# Antibody Fv design against a Microviridae nonstructural protein

The target was a nonstructural protein from Microviridae, possibly a single domain of it: MIYNFYSVRDQLVGFMTPVLEVNDSVAVRNFTHAVKNKDSLMYSHSKYYDLYRIGVFDSDTGKIDSVLPDLICSGSSVLIDKE

The starting Fv, numbered sequentially along each chain, was: VH: QVQLVQSGAEVKKPGSSVKVSCKASGGNVNSFAFSWVRQAPGQGLEWMGWINIKNGKTNYAQKFQGRVIITADESSNTAYMELNSLKSEDTAVYYCAKQPFILLDDDKLKPDLRFVIWGQGTMVTVSS VL: DIVLTQTPLSLPVSLGDQASISCRSSQSLLDSNGNNNLHWYLQKPGQSPKLLIYKVSSRNSGVPDRFSGSGSGTDFTLKISRVEAEDLGVYFCSQSLQNYPPTFGAGTKLELK

Backbone model:
């Protein structure tokens, strides 16, 4: 089965620990949920956090391939609940 | 490395059509949205439209409405751009490009039309 | 459509110089989240464009910190603190304001004197 590696890039620090997700839609949903979490640093500083796809993992072979980092979603593009 | 790989150069006569392909390669990744952007020789860049490869939804620039058809094959992660009724002013390099997403209120994804990864370009020459 | 006007159209430099490129928009690029949707691309000779800076000041992955962007509303600037040979080419600004078709500036050619 093919998974993608995703990493949140902190523009001040670099790429954070990557996670595996099955596709971009799931990764974006999980990322935007984290950005909307009022208790998270990503909520208060969303403009510094961006989601990238950085690799591929084949769970049948164990093969890992890197990719050119692909900007998938910016924290600044997430609609923040103003309430 | 993942790349956007486009089909080869084409020479066409006025009034004919061209179909250019764009495939994500260098990994087994799913890309959900592609834009097509062209550049006439010595000129700037002109956005033509985008497609969501997962659901086939398209959006075309008004200038190309009725002449451009953008399609996709999700299983091969390939987008296609067909431009009909070619004229000499359609001579250009045609690029595909990938953009990030915005998540809408109803959990649908919309392309954020900034272009992160570009194909190598396909030269289309229209001459009699 | 939103018109982007770049100045200068040609910018001759010596290696090591500071370079500054201006982009002016026909309307504000500020969105409802408070972000300006102005981006910068570099097209080196014989190559496709590459994203350098997005949303005014955010450097894309792998872009050196000698590139910086600034501005708001309608007026934006790209600066290169010390021009290197690999920086030569044509620079385009672009906008992606929601509900508008994306548009590009005409380009600024950064070239050796």
């Amino acid at each position: 089965m093919i998974y993608n590696f995703y990493s949140v890039r902190d523009q001040l620090v670099g790429f954070m620990t990557p996670v595996l997700e099955v596709n971009d839609s799931v990764a974006v949903r999980n990322f935007t949920h984290a950005v909307k979490n009022k208790d998270s640093l990503m909520y208060s500083h969303s403009k510094y956090y961006d989601l990238y796809r950085i690799g591929v993992f084949d769970s049948d072979t164990g093969k890992i391939d890197s990719v050119l980092p692909d900007l998938i979603c910016s924290g600044s593009s997430v609609l923040i609940d103003k309430e | 490395q993942v790349q956007l790989v486009q089909s080869g150069a084409e020479v066409k006569k006025p009034g004919s059509s061209v179909k250019v392909s764009c495939k994500a390669s260098g990994g087994n990744v799913n890309s959900f949205a592609f834009s097509w952007v062209r550049q006439a020789p010595g000129q700037g860049l002109e956005w033509m439209g985008w497609i969501n490869i997962k659901n086939g939804k398209t959006n075309y620039a008004q200038k190309f409405q009725g002449r451009v058809i953008i399609t996709a094959d999700e299983s091969s992660n390939t987008a296609y751009m067909e431009l009909n009724s070619l004229k000499s002013e359609d001579t250009a390099v045609y690029y595909c490009a990938k953009q990030p997403f915005i998540l809408l209120d109803d959990d649908k994804l919309k392309p954020d039309l900034r272009f992160v990864i570009w194909g190598q370009g396909t030269m289309v020459t229209v001459s009699s | 459509d939103i018109v982007l006007t770049q100045t200068p159209l040609s910018l001759p430099v010596s290696l090591g110089d500071q370079a500054s490129i201006s982009c002016r928009s026909s309307q504000s690029l500020l969105d409802s989240n408070g972000n300006n949707n102005l981006h910068w691309y570099l097209q080196k000779p014989g190559q496709s464009p590459k994203l350098l800076i997005y949303k005014v000041s955010s450097r894309n992955s792998g872009v050196p910190d000698r590139f910086s962007g600034s501005g708001s509303g309608t007026d934006f600037t790209l600066k290169i603190s010390r021009v290197e040979a690999e920086d030569l080419g044509v620079y385009f600004c672009s906008q992606s304001l929601q509900n508008y078709p994306p548009t590009f500036g005409a380009g600024t050619k950064l070239e050796l004197k």

All structures and binding outcomes here were predicted by computation, and none was measured in an experiment.

## 1. Light S61D

Light S61D, in CDR-L2, was predicted to be damaging. The serine had rested against target F15 and Y52, and with aspartate the complex could not be modelled reliably. A charge was probably a poor fit beside these aromatic rings.

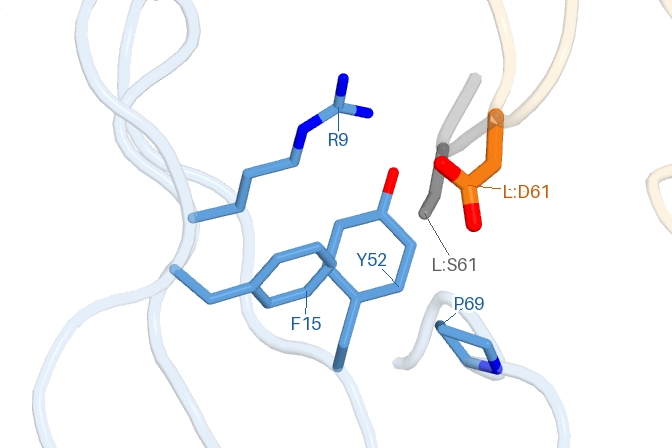
Light S61D is shown with target R9, F15, Y52 and P69, with the old side chain gray, the new one orange and target residues blue. These views use one predicted model apiece and draw its polar contacts as dashes; the text goes by what most predictions agree on, which may be fewer bonds.

## 2. Heavy P100L

The modelled interaction got weaker with heavy P100L in CDR-H3. Proline had lain against L71 and I72 on a target strand, whereas the leucine candidate had no dependable placement. Both residues are nonpolar, so proline's compact shape or its restraint of the backbone may have mattered.

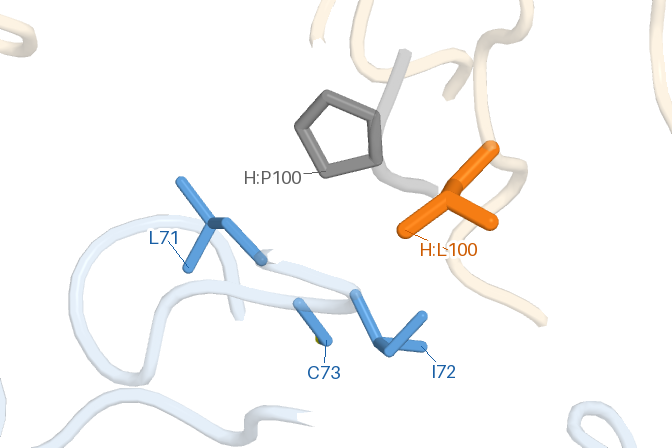
Heavy P100L is shown with target L71, I72 and C73.

## 3. Heavy F101K

Swapping heavy F101 for lysine in CDR-H3 was predicted to be very damaging. Phenylalanine had touched target I72 and shared a backbone hydrogen bond with it. Lysine left the binding geometry uncertain. It could in principle make the same backbone bond, so replacing a nonpolar ring with a charge was the likelier problem.

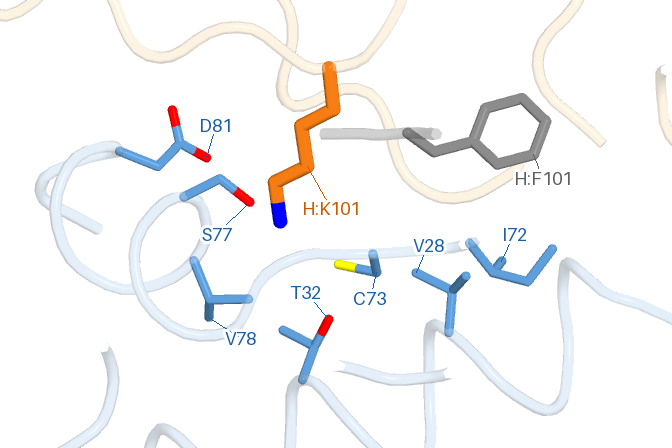
Heavy F101K is shown with target V28, T32, I72, C73 and V78.

## 4. Heavy V29I

With heavy V29I in CDR-H1, the modelled interaction got much stronger. Valine had only grazed target R53, and isoleucine made no consistent target contact. Elsewhere, heavy I117 reached target L68 and light N35 met target S76, while heavy F101 lost its packing against target I72. These contacts did not clearly explain the gain, which may have been indirect. This candidate became the best design so far.

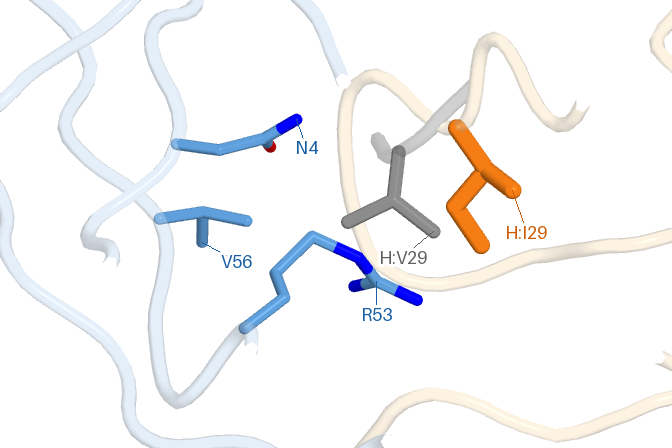
Heavy V29I is shown with target N4, R53 and V56.

## 5. Light N60L

Light N60L, in CDR-L2, weakened the modelled interaction. Asparagine had hydrogen-bonded to target Y52, while leucine made nonpolar contact with target Y52 and L71. Light S61 also gained contact with target R9, and light N35 lost target S76. The added packing apparently did not repay the lost hydrogen bond.

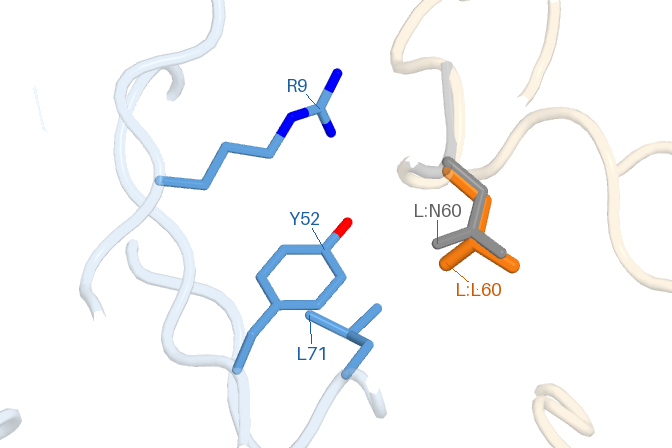
Light N60L is shown with target R9, Y52 and L71.

## 6. Light N33Y

A large loss in predicted binding followed light N33Y in CDR-L1. Asparagine had hydrogen-bonded to the backbone of target loop residues S76 and V78. No trustworthy complex emerged with tyrosine, whose long ring probably could not mimic a short amide so close to the target's main chain.

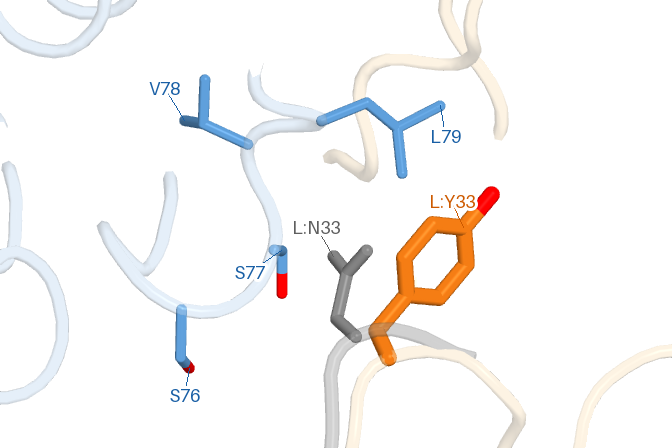
Light N33Y is shown with target S76, S77, V78 and L79.

## 7. Heavy I102M

Heavy I102M, in CDR-H3, was predicted to be highly advantageous. Both side chains lay against target S77, but neighboring heavy L103 gained backbone hydrogen bonds to target S77 and L79, plus contact with target V78. Light N35 lost its packing against target S76. Flexible, unbranched methionine may have let the two backbones align more closely. This candidate, carrying heavy V29I and I102M, became the best design so far.

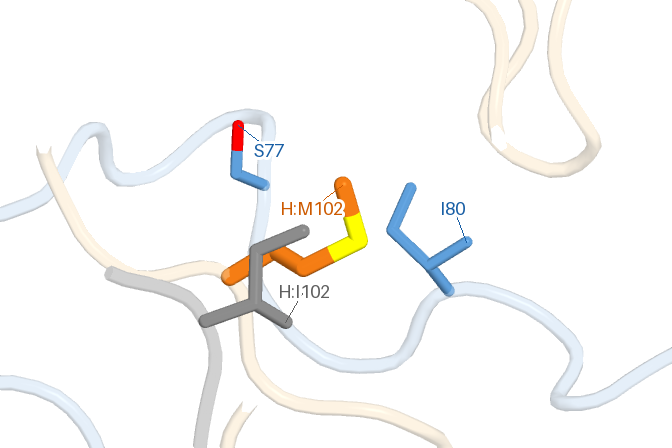
Heavy I102M is shown with target S77 and I80.

## 8. Heavy I117Y

The modelled interaction got much weaker with heavy I117Y at the end of CDR-H3. Isoleucine had contacted target L68 and D70, and tyrosine kept only D70. Heavy K98 lost its salt bridge to target D24, and heavy V116 lost contact with target D70. Heavy I29 and P100 gained contacts with target R53 and L71, respectively, but the ring seemed to unsettle more than it added.

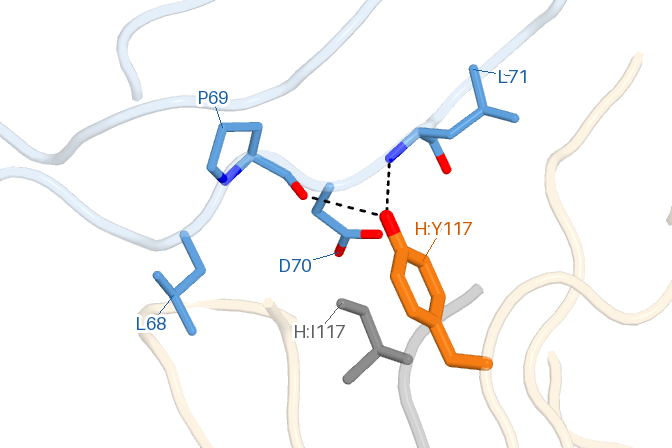
Heavy I117Y is shown with target L68, P69, D70 and L71.

## 9. Heavy D106Y

Replacing heavy D106 with tyrosine in CDR-H3 was predicted to be very damaging. Aspartate had sat against target K82, and the tyrosine candidate could not be placed with confidence. A small acidic residue plausibly suited the lysine better, although no salt bridge had been modelled between them.

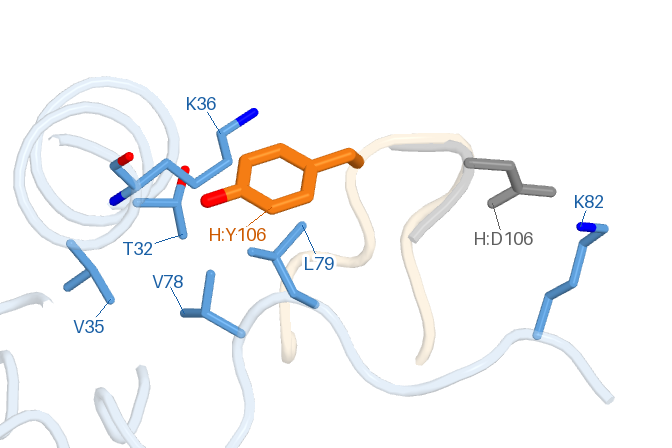
Heavy D106Y, laid onto the earlier design's pose, is shown with target T32, K36, L79 and K82.

## 10. Light N35H

Light N35H, in CDR-L1, made the modelled interaction far weaker. Asparagine had only brushed target K47 and S76. Histidine settled against S76, and light N33 gained contact with target L79. However, heavy L103 and D105 lost their backbone hydrogen bonds to target I80, and heavy L104 lost contact with it. The ring may have nudged the target loop away from CDR-H3.

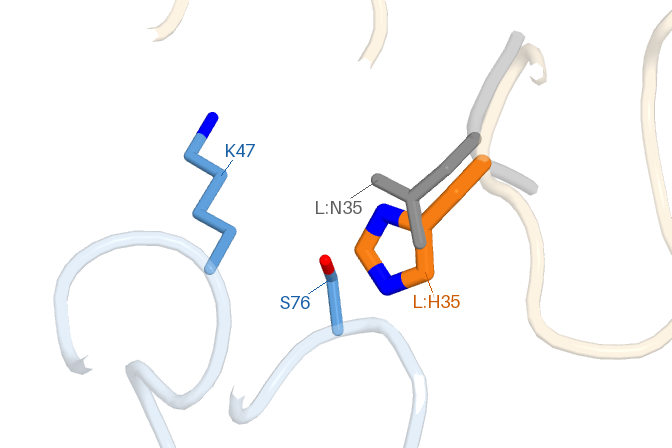
Light N35H is shown with target K47 and S76.

## 11. Heavy L103Y

Predicted binding fell sharply with heavy L103Y in CDR-H3. Leucine had nestled against target T32 and V78, while its backbone bonded to target S77, L79 and I80. Tyrosine gave no reliable arrangement, perhaps because it was too large for the space between the target's helix and loop.

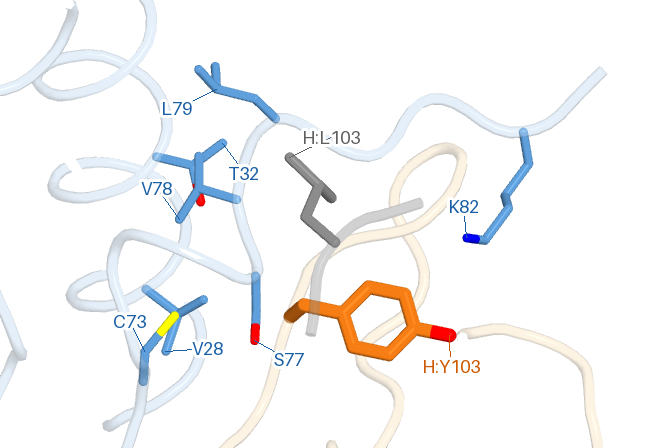
Heavy L103Y is shown with target T32, S77, V78 and L79.

## 12. Heavy N28Y

Heavy N28Y, in CDR-H1, was predicted to be strongly damaging. Asparagine had made marginal contact with target N4 and V22, while tyrosine leaned on target I2. As with light N35H, light N33 gained target L79, and heavy L103, L104 and D105 lost their links to target I80. Those losses probably mattered, though the contacts did not show how this swap caused them.

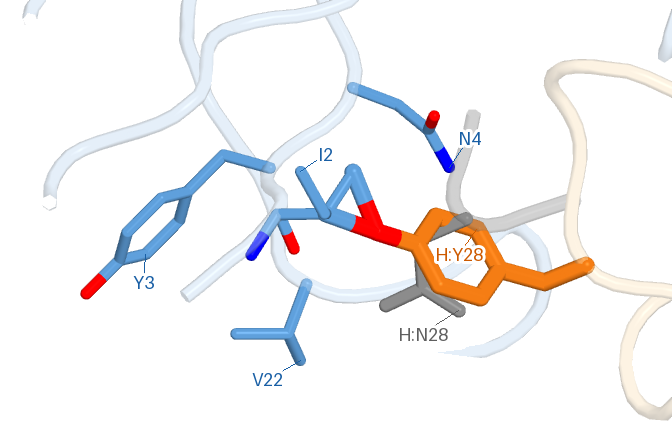
Heavy N28Y is shown with target I2, Y3, N4 and V22.

## 13. Heavy L109F

The modelled interaction weakened greatly when heavy L109 in CDR-H3 became phenylalanine. Leucine had touched V28 on a target helix, and the ring reached target S25 as well. The binder shifted, and heavy L103 lost its contact with target V78 and its backbone bonds to target S77 and L79. Extra bulk at the helix seemed to cost the pairing with the loop.

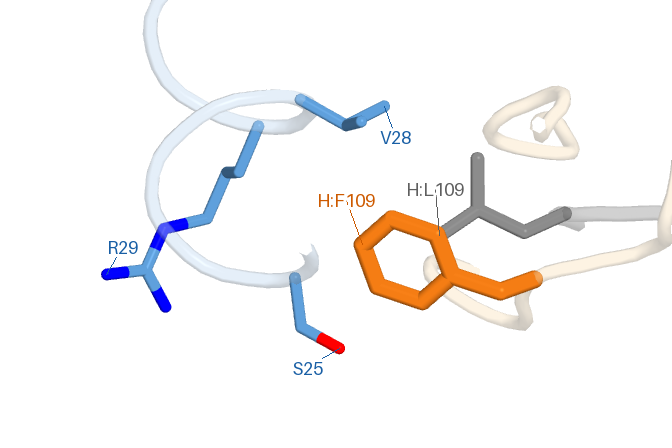
Heavy L109F is shown with target S25, V28 and R29.

## 14. Heavy R114W

Heavy R114W, in CDR-H3, was also predicted to be very damaging. Arginine's hydrogen bond to target S74 gave way to tryptophan resting on target L71 and S74. New contacts appeared elsewhere with target S25, S76 and L79. However, heavy K98 lost its salt bridge to target D24, and heavy L103 lost target V78 and its backbone bond to target S77. These specific interactions appeared to matter more than added surface contact.

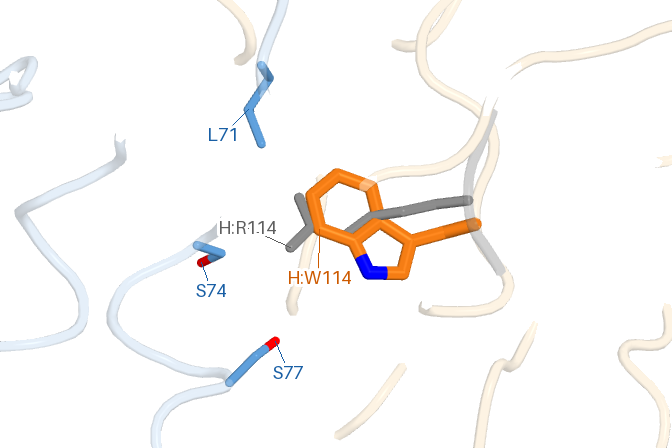
Heavy R114W is shown with target L71, S74 and S77.

## 15. Heavy D112T

With heavy D112T in CDR-H3, the modelled interaction got far weaker. Aspartate had hydrogen-bonded to target S77, and threonine left the complex poorly defined. Threonine can also form hydrogen bonds, but probably lacked the reach or charge needed here.

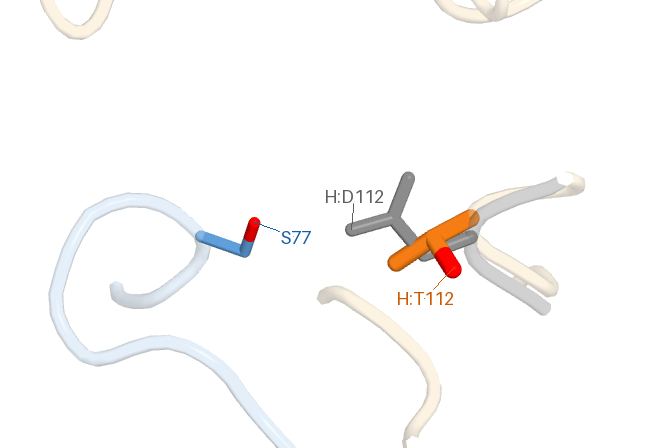
Heavy D112T, laid onto the earlier design's pose, is shown with target S77.

## The best design and what the target wants

The best design overall carried heavy V29I and I102M. Its interface was modelled with confidence, and it was predicted to bind far better than the start: VH: QVQLVQSGAEVKKPGSSVKVSCKASGGNINSFAFSWVRQAPGQGLEWMGWINIKNGKTNYAQKFQGRVIITADESSNTAYMELNSLKSEDTAVYYCAKQPFMLLDDDKLKPDLRFVIWGQGTMVTVSS VL: DIVLTQTPLSLPVSLGDQASISCRSSQSLLDSNGNNNLHWYLQKPGQSPKLLIYKVSSRNSGVPDRFSGSGSGTDFTLKISRVEAEDLGVYFCSQSLQNYPPTFGAGTKLELK

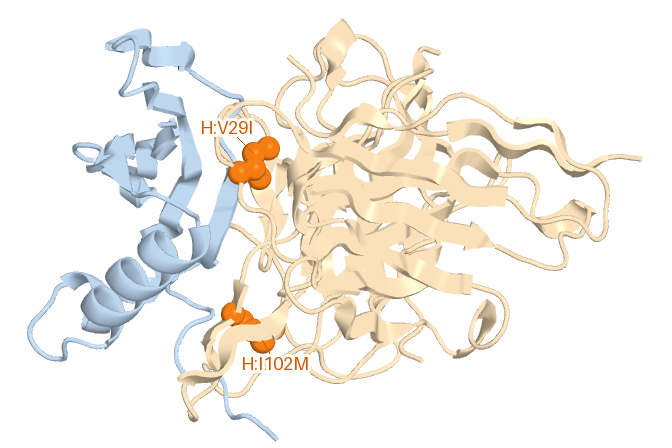
The whole final complex is shown with the target pale blue, the binder pale orange and the side chains that differ from the start as orange spheres.

The predictions favored a CDR-H3 whose backbone paired with the target: heavy F101 with target I72, and heavy L103 and D105 with the target loop from S77 to I80. Unbranched methionine at heavy 102 seemed to support the loop pairing, while isoleucine at heavy 29 helped without steady target contact.

Nonpolar positions favored a close fit. These were proline at heavy 100 and phenylalanine at heavy 101 beside target I72, leucines at heavy 103 and 109 against the target helix, and isoleucine at heavy 117 beside target L68.

Polar positions favored keeping their partners: heavy D112 with target S77, heavy R114 with target S74, light N33 with the target loop backbone, and light N60 with target Y52. Small residues were preferred at light 61 (serine) and heavy 106 (aspartate). Heavy K98, D105 and D107 formed salt bridges to the target in the final model, but were never swapped.

The predictions argued against adding charge at heavy 101 or light 61, and against trading hydrogen bonds for nonpolar contact. Every newly introduced aromatic ring was predicted to be very damaging, even at the lightly engaged heavy 28 and light 35, and several came with a looser modelled hold on the target's S77 to I80 loop.